Substitutions in a nanobody modelled against a cold shock domain protein

The target was a cold shock domain-containing protein from the Terrabacteria group, possibly one domain of a longer chain. The site lay mainly on its β-strands and adjoining loops, where exposed aromatic side chains were bordered by basic ones.

Target sequence: MERGVVKWFDGRMGYGFVVDAQGRDVFLHRRVLRRAGRRRLDPGEIVEYEAEVTPRGIKITQLVVRAREPLE

Starting nanobody (VHH, 123 residues): QVQLQESGGGLVQAGGSLRLSCAASGQTSSINGMGWFRQAPGKEREFVALINLEDGKTYYADSVQGRFTISRDNAETTVYLQMNSLKPEDTAVYYCAAADGNDDDGDGFPQYWGQGTQVTVSS

A model of the two together, with the target as the first chain:
């Protein structure tokens, strides 16, 4: 899994972005978030995820939410 | 069914400005977000800007923050992207995208997309 930091998530639109280690925006749909047992995310939360490159961009396919201060 | 039509693309010198428009038509009452993505040749399509049509909150990619402004027409389902201080690296096809608040079963992206409009920024 890759590690990223939540940039923003808008619960009304159902979309958000996670920033990867290279600074790229990786797309997050609320359905993936619900499968991870969460309904919302706040900026700065640490997540681990799997992603797929598609013609429409990079999207998250699986997500695990960590505490804000993960062990390194 | 929703159709999106972009307009306003073109060729502009570095430092210049363009304004893109995207009009949504069809069954637009459930559209709750609209915005812009872009794709340069050989690169992944990337987020540019989104606006939440319910509360007006806006979101921007870091690379365009402070230079681009997304806005909407209050009377119609139309969004605009004002692009100022354009750079050659802003050259891309710009796609309008719209999110349907009632559709969670898509491919994980906004459900509706335009055909794209070319923006070319010359040095």
């Amino acid at each position: 899994m890759e590690r990223g930091v939540v940039k923003w998530f808008d619960g009304r639109m159902g979309y958000g972005f996670v920033v990867d280690a290279q600074g790229r925006d990786v797309f997050l749909h609320r359905r993936v978030l619900r499968r991870a047992g969460r309904r919302r995310l706040d900026p700065g939360e640490i997540v681990e995820y799997e992603a797929e490159v598609t013609p429409r961009g990079i999207k998250i396919t699986q997500l695990v939410v960590r505490a804000r201060e993960p062990l390194e | 069914q929703v159709q999106l039509q972009e307009s306003g693309g073109g060729l502009v010198q570095a430092g210049g400005s363009l304004r893109l428009s995207c009009a949504a038509s069809g069954q637009t009452s459930s559209i709750n977000g609209m915005g812009w993505f872009r794709q340069a040749p050989g690169k992944e399509r990337e987020f540019v800007a989104l606006i939440n049509l319910e509360d007006g909150k806006t979101y921007y990619a870091d690379s365009v923050q402070g230079r681009f402004t997304i806005s909407r027409d209050n009377a119609e389902t139309t969004v605009y992207l004002q692009m100022n201080s354009l750079k050659p690296e802003d050259t891309a096809v710009y796609y309008c995208a719209a999110a349907d608040g009632n559709d969670d079963d898509g491919d994980g992206f906004p459900q509706y997309w335009g055909q794209g409009t070319q923006v070319t920024v010359s040095s």

Numbering is sequential along each chain and follows no antibody scheme. All structures and changes in binding described here were computed, and none was measured. Each mutant was built on, and compared with, the best design up to that point, called the template.

D107Y, in CDR3, was predicted to bind worse than the starting design. Asp107 had formed a salt bridge with target Arg56, whereas tyrosine kept only the backbone hydrogen bond to target Lys59. Binder Phe109 also lost contact with target Thr54. Removing an acid from this basic neighbourhood may have been the cost.

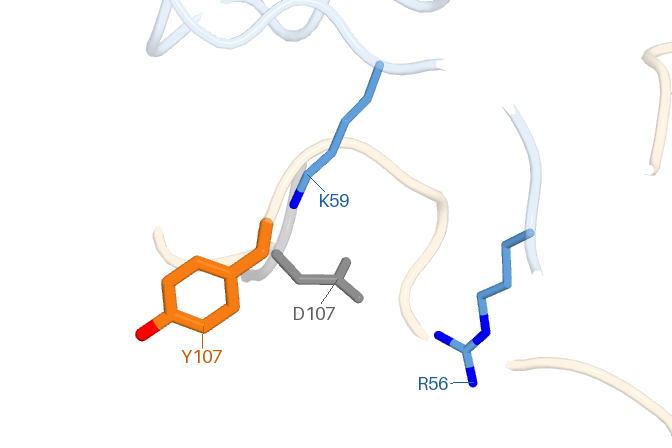
D107Y with target Arg56 and Lys59, showing the old side chain in gray, the new one in orange and target residues in blue. Here and below, any dashes link polar atoms that lie close in one sampled model; some don't hold up in repeat predictions, and the text doesn't count them.

D104R underperformed in silico. This CDR3 aspartate had made salt bridges with target Arg30 and Arg34 and a backbone hydrogen bond to target Arg31. Arginine found no lasting partner, probably because the target's own arginines repelled it, and binder Gly101, Asp107 and Phe109 also lost contacts.

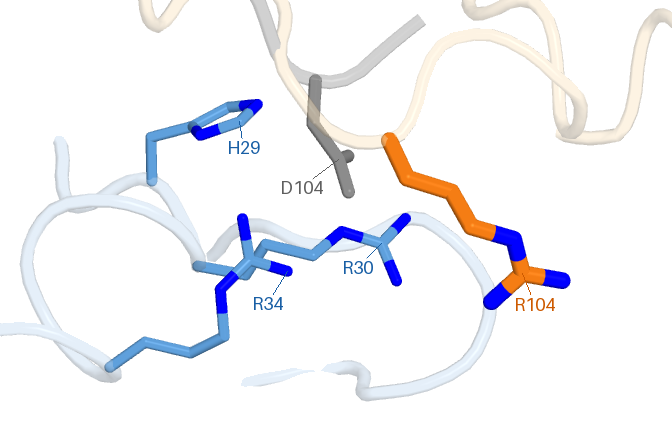
D104R with target His29, Arg30 and Arg34.

With P110I, predicted affinity increased, and this mutant became the template. Like proline, isoleucine rested against target Phe27, but the changes spread beyond CDR3. Binder Asn32 gained a hydrogen bond to the backbone of target Met13, Leu50 reached target Tyr15, and Asp55 paired with target Arg12. Releasing proline's backbone constraint may have let the binder settle differently. The bridge from binder Asp107 to target Arg56 was among the contacts lost, so it was not indispensable.

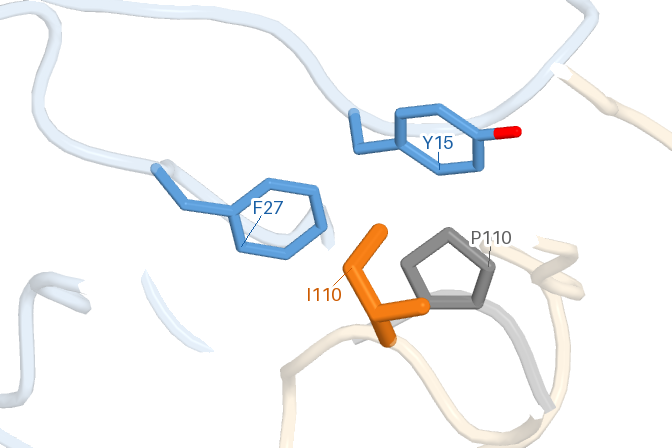
P110I with target Tyr15 and Phe27.

N52R, in CDR2, was superior by the score and was carried forward with P110I. Asparagine had hydrogen-bonded to target Asp10 and touched Met13. Arginine formed a salt bridge with Asp10 and lay along target Arg12 and Met13, while an unfavourable approach of binder Asp55 to Asp10 disappeared. These gains apparently outweighed the new positive charge beside Arg12.

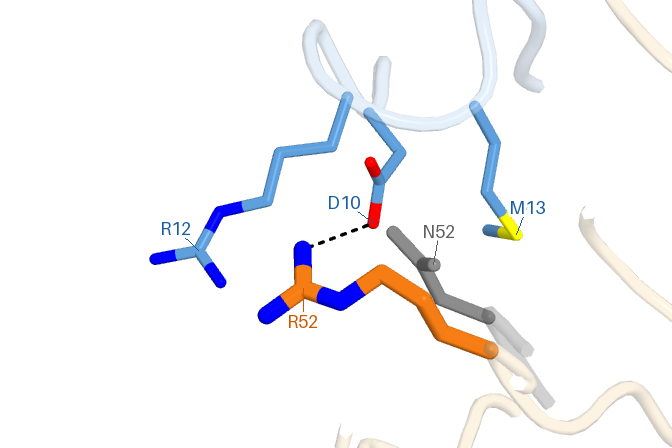
N52R with target Asp10, Arg12 and Met13.

The modelled interaction became weaker with G101I. The backbone of this CDR3 glycine had hydrogen-bonded to that of target Met13, whereas isoleucine only grazed target Arg30. Hydrogen bonds from binder Asn32 to Met13 and from binder Asn102 to Arg30 also disappeared. A branched side chain may have disfavoured the loop shape that glycine allowed.

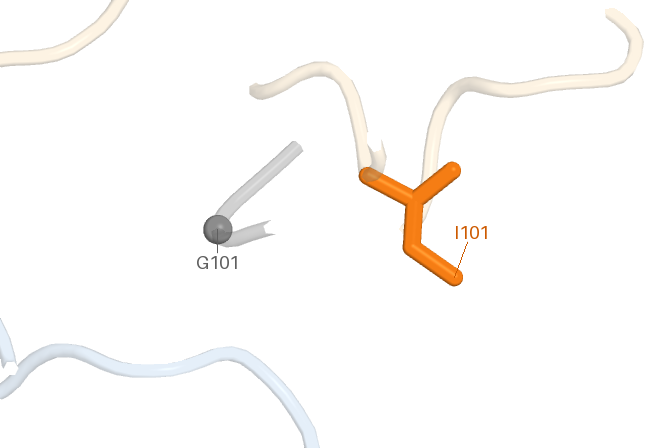
G101I, with the old binder laid onto the new pose and no target residue close enough to be drawn.

E54S left predicted binding essentially unchanged and was not kept. In CDR2, a salt bridge with target Arg12 gave way to a marginal contact, suggesting that the bridge contributed little. Binder Gly101 and Asn102 lost their hydrogen bonds, while Asp103 gained one through its backbone to target Arg31.

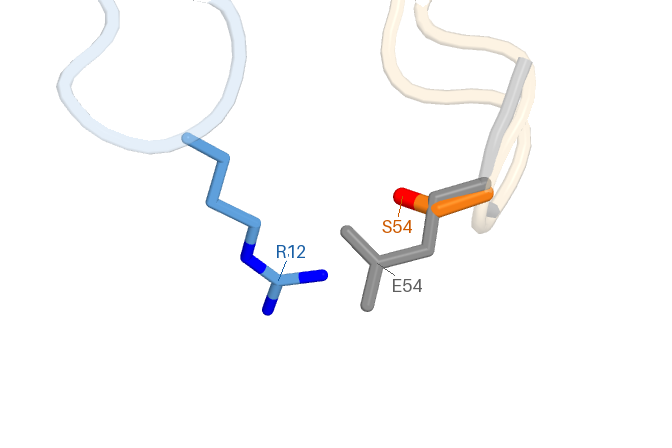
E54S with target Arg12.

A99Y, in CDR3, was inferior by the score. Both alanine and tyrosine lay against target Tyr15, so the larger ring acquired no new partner. Binder Leu50 reached target Trp8, and the Gly101 and Asn102 hydrogen bonds were lost. Those bonds had also gone without penalty in E54S, so crowding is a possible cause that the contacts did not establish.

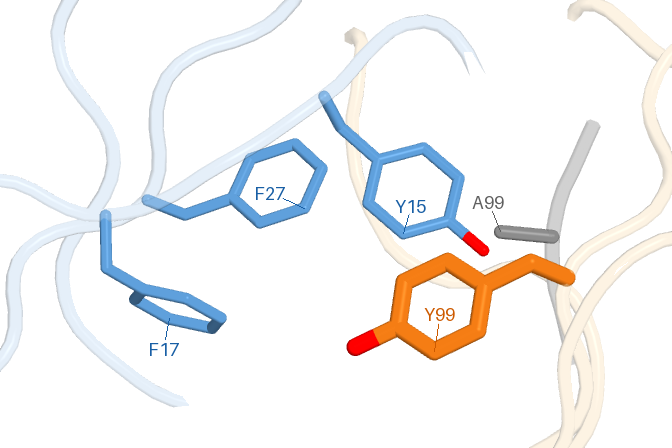
A99Y with target Tyr15, Phe17 and Phe27.

I110F performed on a par with the template in silico, and isoleucine stayed. Phenylalanine kept the contact with target Phe27 and extended to target Tyr15, while binder Gly101 and Asn102 again lost their hydrogen bonds. The position seemed to accept either an aliphatic or an aromatic hydrophobic side chain.

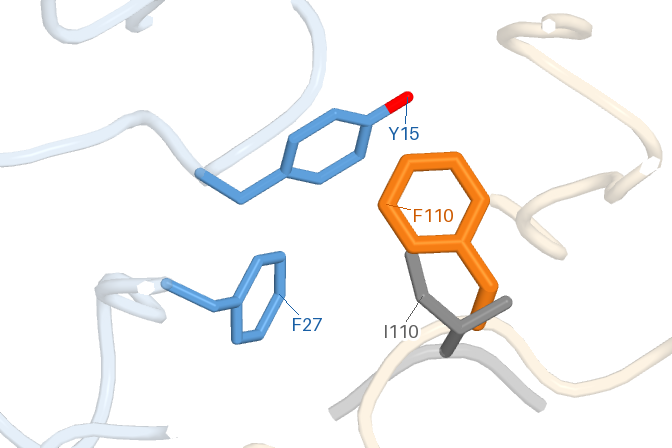
I110F with target Tyr15 and Phe27.

N102D made no appreciable difference to predicted affinity and was set aside. Asn102 in CDR3 had hydrogen-bonded to target Arg30, but aspartate held no persistent contact despite its complementary charge. Placing an acid near an arginine was not enough to produce a salt bridge.

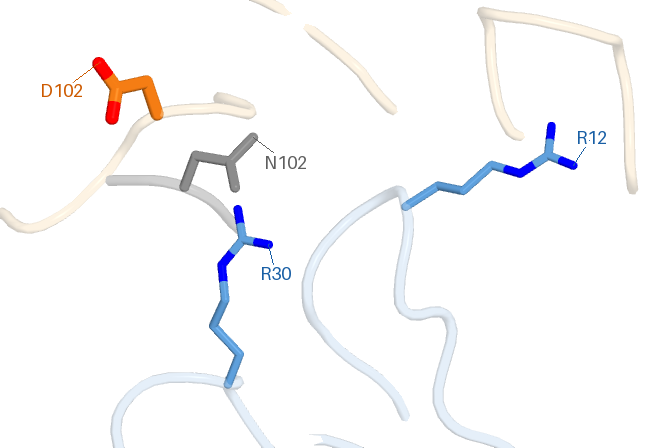
N102D with target Arg12 and Arg30.

For F109P, predicted affinity decreased sharply. The CDR3 phenylalanine had nestled against target Phe27, Arg56, Gly57 and Lys59, and proline retained only Phe27. Hydrogen bonds were lost elsewhere too, including one from the backbone of framework Tyr60 to target Lys7. The large ring probably anchored the loop, although proline's rigidity may have added to the damage.

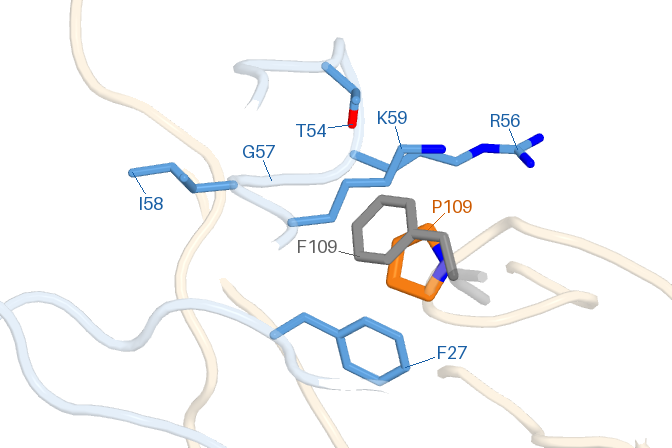
F109P with target Phe27, Thr54, Arg56, Gly57, Ile58 and Lys59.

N32Y, in CDR1, was predicted to bind far worse. Asparagine had touched target Met13 and hydrogen-bonded to its backbone, whereas tyrosine merely brushed target Arg12 and Met13. A compact polar side chain appeared to suit the exposed backbone of this target loop better than a bulky ring.

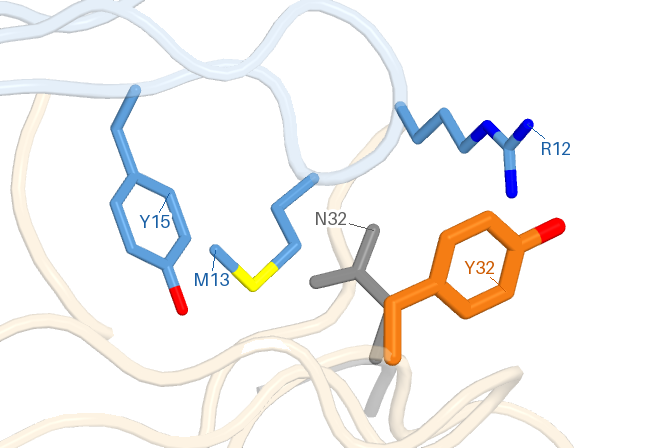
N32Y with target Arg12, Met13 and Tyr15.

With L50V, the modelled interaction was about as strong as before, and leucine was retained. This CDR2 leucine had contacted target Met13 and Tyr15, while valine contacted Trp8 and Met13. The shorter side chain seemingly traded one hydrophobic partner for another of similar value.

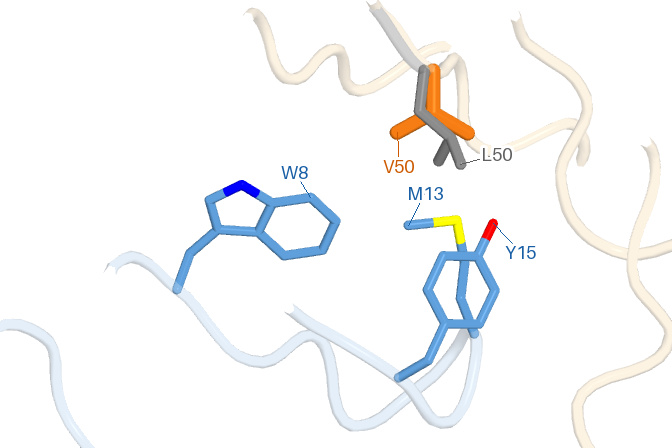
L50V with target Trp8, Met13 and Tyr15.

G33S, in CDR1, outperformed the template in silico and joined P110I+N52R. Glycine had scarcely reached target Met13 and Tyr15, but serine sat against Met13 and hydrogen-bonded to Tyr15. Binder Leu50 exchanged Met13 for target Trp8 and Phe17, and binder Asn32 gave up its Met13 contacts. The small hydroxyl-bearing side chain probably filled a gap while supplying a polar partner for the tyrosine.

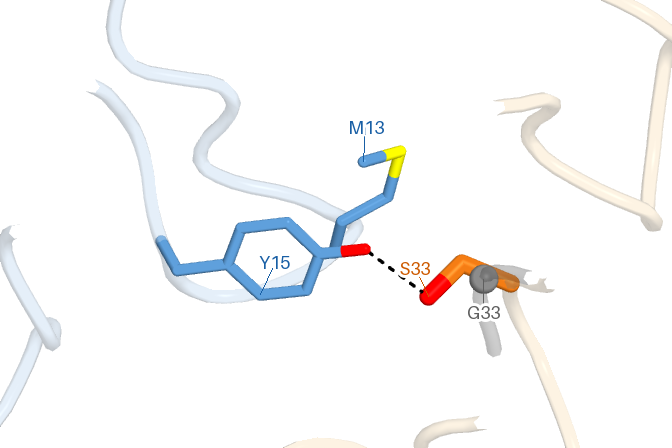
G33S with target Met13 and Tyr15.

Predicted binding held level with E54R, which was not adopted. Arginine had no stable contact with the target, and the salt bridges from binder Glu54 and Asp55 to target Arg12 both vanished. Together with E54S, this suggested that charge pairing here mattered little, perhaps because it was exposed to solvent.

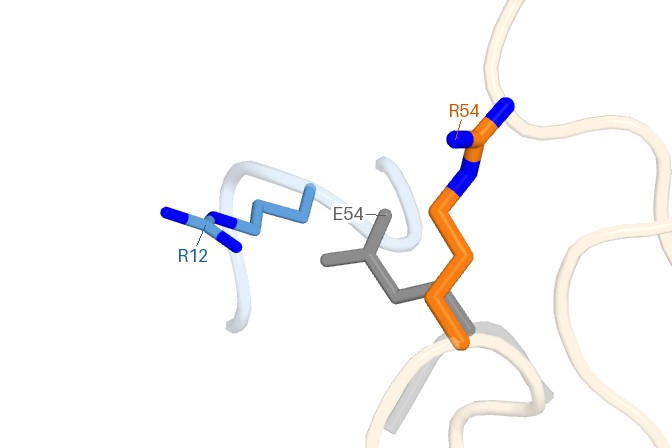
E54R with target Arg12.

G106A, in CDR3, was neither superior nor inferior by the score, so the template stood. Alanine preserved the backbone hydrogen bond to target Arg31. Binder Asp104 gained a salt bridge with target Arg30 and binder Asp105 a backbone hydrogen bond to Arg31, but these additions brought no predicted benefit.

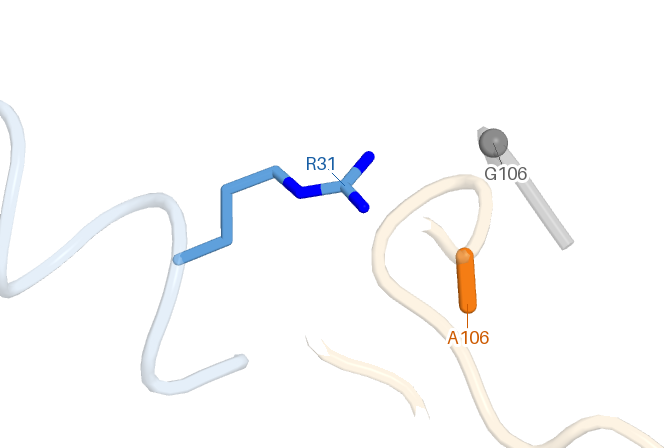
G106A with target Arg31.

The modelled interaction became much weaker with L50Y. Leucine had fitted against target Trp8, Tyr15 and Phe17, whereas tyrosine touched only Tyr15. Since valine had been tolerated, the larger and more polar tyrosine was probably a poor fit among these rings.

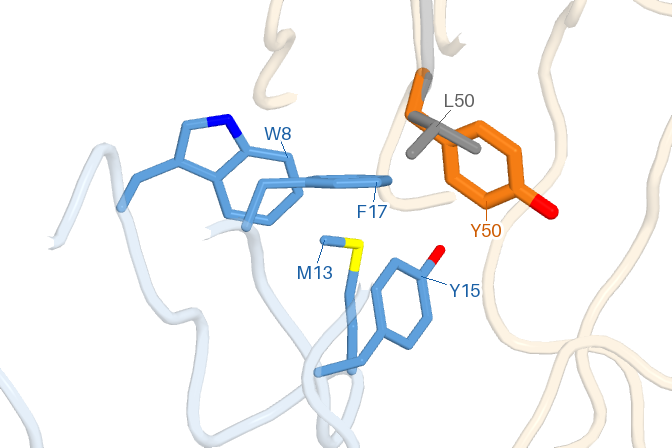
L50Y with target Trp8, Met13, Tyr15 and Phe17.

The best design overall was G33S+N52R+P110I. It was predicted to bind far better than the starting nanobody, and its interface was modelled with confidence.

Final sequence: QVQLQESGGGLVQAGGSLRLSCAASGQTSSINSMGWFRQAPGKEREFVALIRLEDGKTYYADSVQGRFTISRDNAETTVYLQMNSLKPEDTAVYYCAAADGNDDDGDGFIQYWGQGTQVTVSS

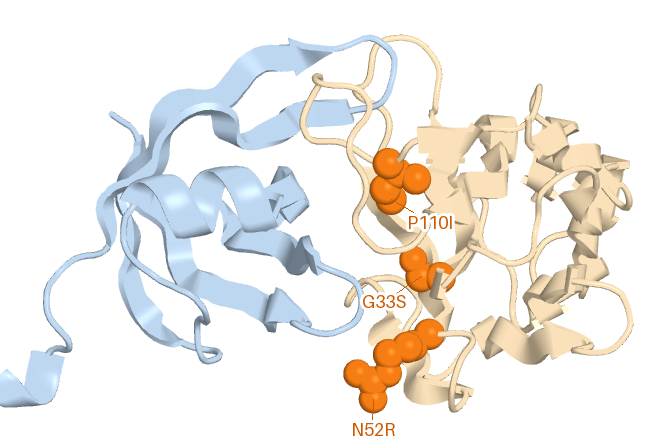
The whole final complex, with the target in pale blue, the binder in pale orange and side chains differing from the start as orange spheres.

Overall, the predictions favoured well-fitted hydrophobic cover of the target's aromatic face. Target Trp8, Tyr15 and Phe17 were best served by an aliphatic residue at binder position 50, either leucine or valine, with the untested Phe37, Phe47 and Tyr59 alongside. Target Phe27 and its surroundings called for the large ring of binder Phe109 and for isoleucine or phenylalanine at 110. Around the target's Asp10 to Tyr15 segment, the preferred binder residues were arginine at 52 to pair with Asp10, serine at 33 to hydrogen-bond to Tyr15, and a compact asparagine at 32, which in the final model bonded to the backbone of target Arg12.

The predictions disfavoured tyrosine at binder positions 32, 50 and 99, isoleucine in place of Gly101, and proline at 109 or 110. They also favoured keeping Asp104 and Asp107 near the target's basic residues, although neither formed a salt bridge in the final model. Binder positions 54, 102 and 106 tolerated the substitutions tried, and gaining or losing a peripheral polar contact was by itself a poor guide to predicted binding.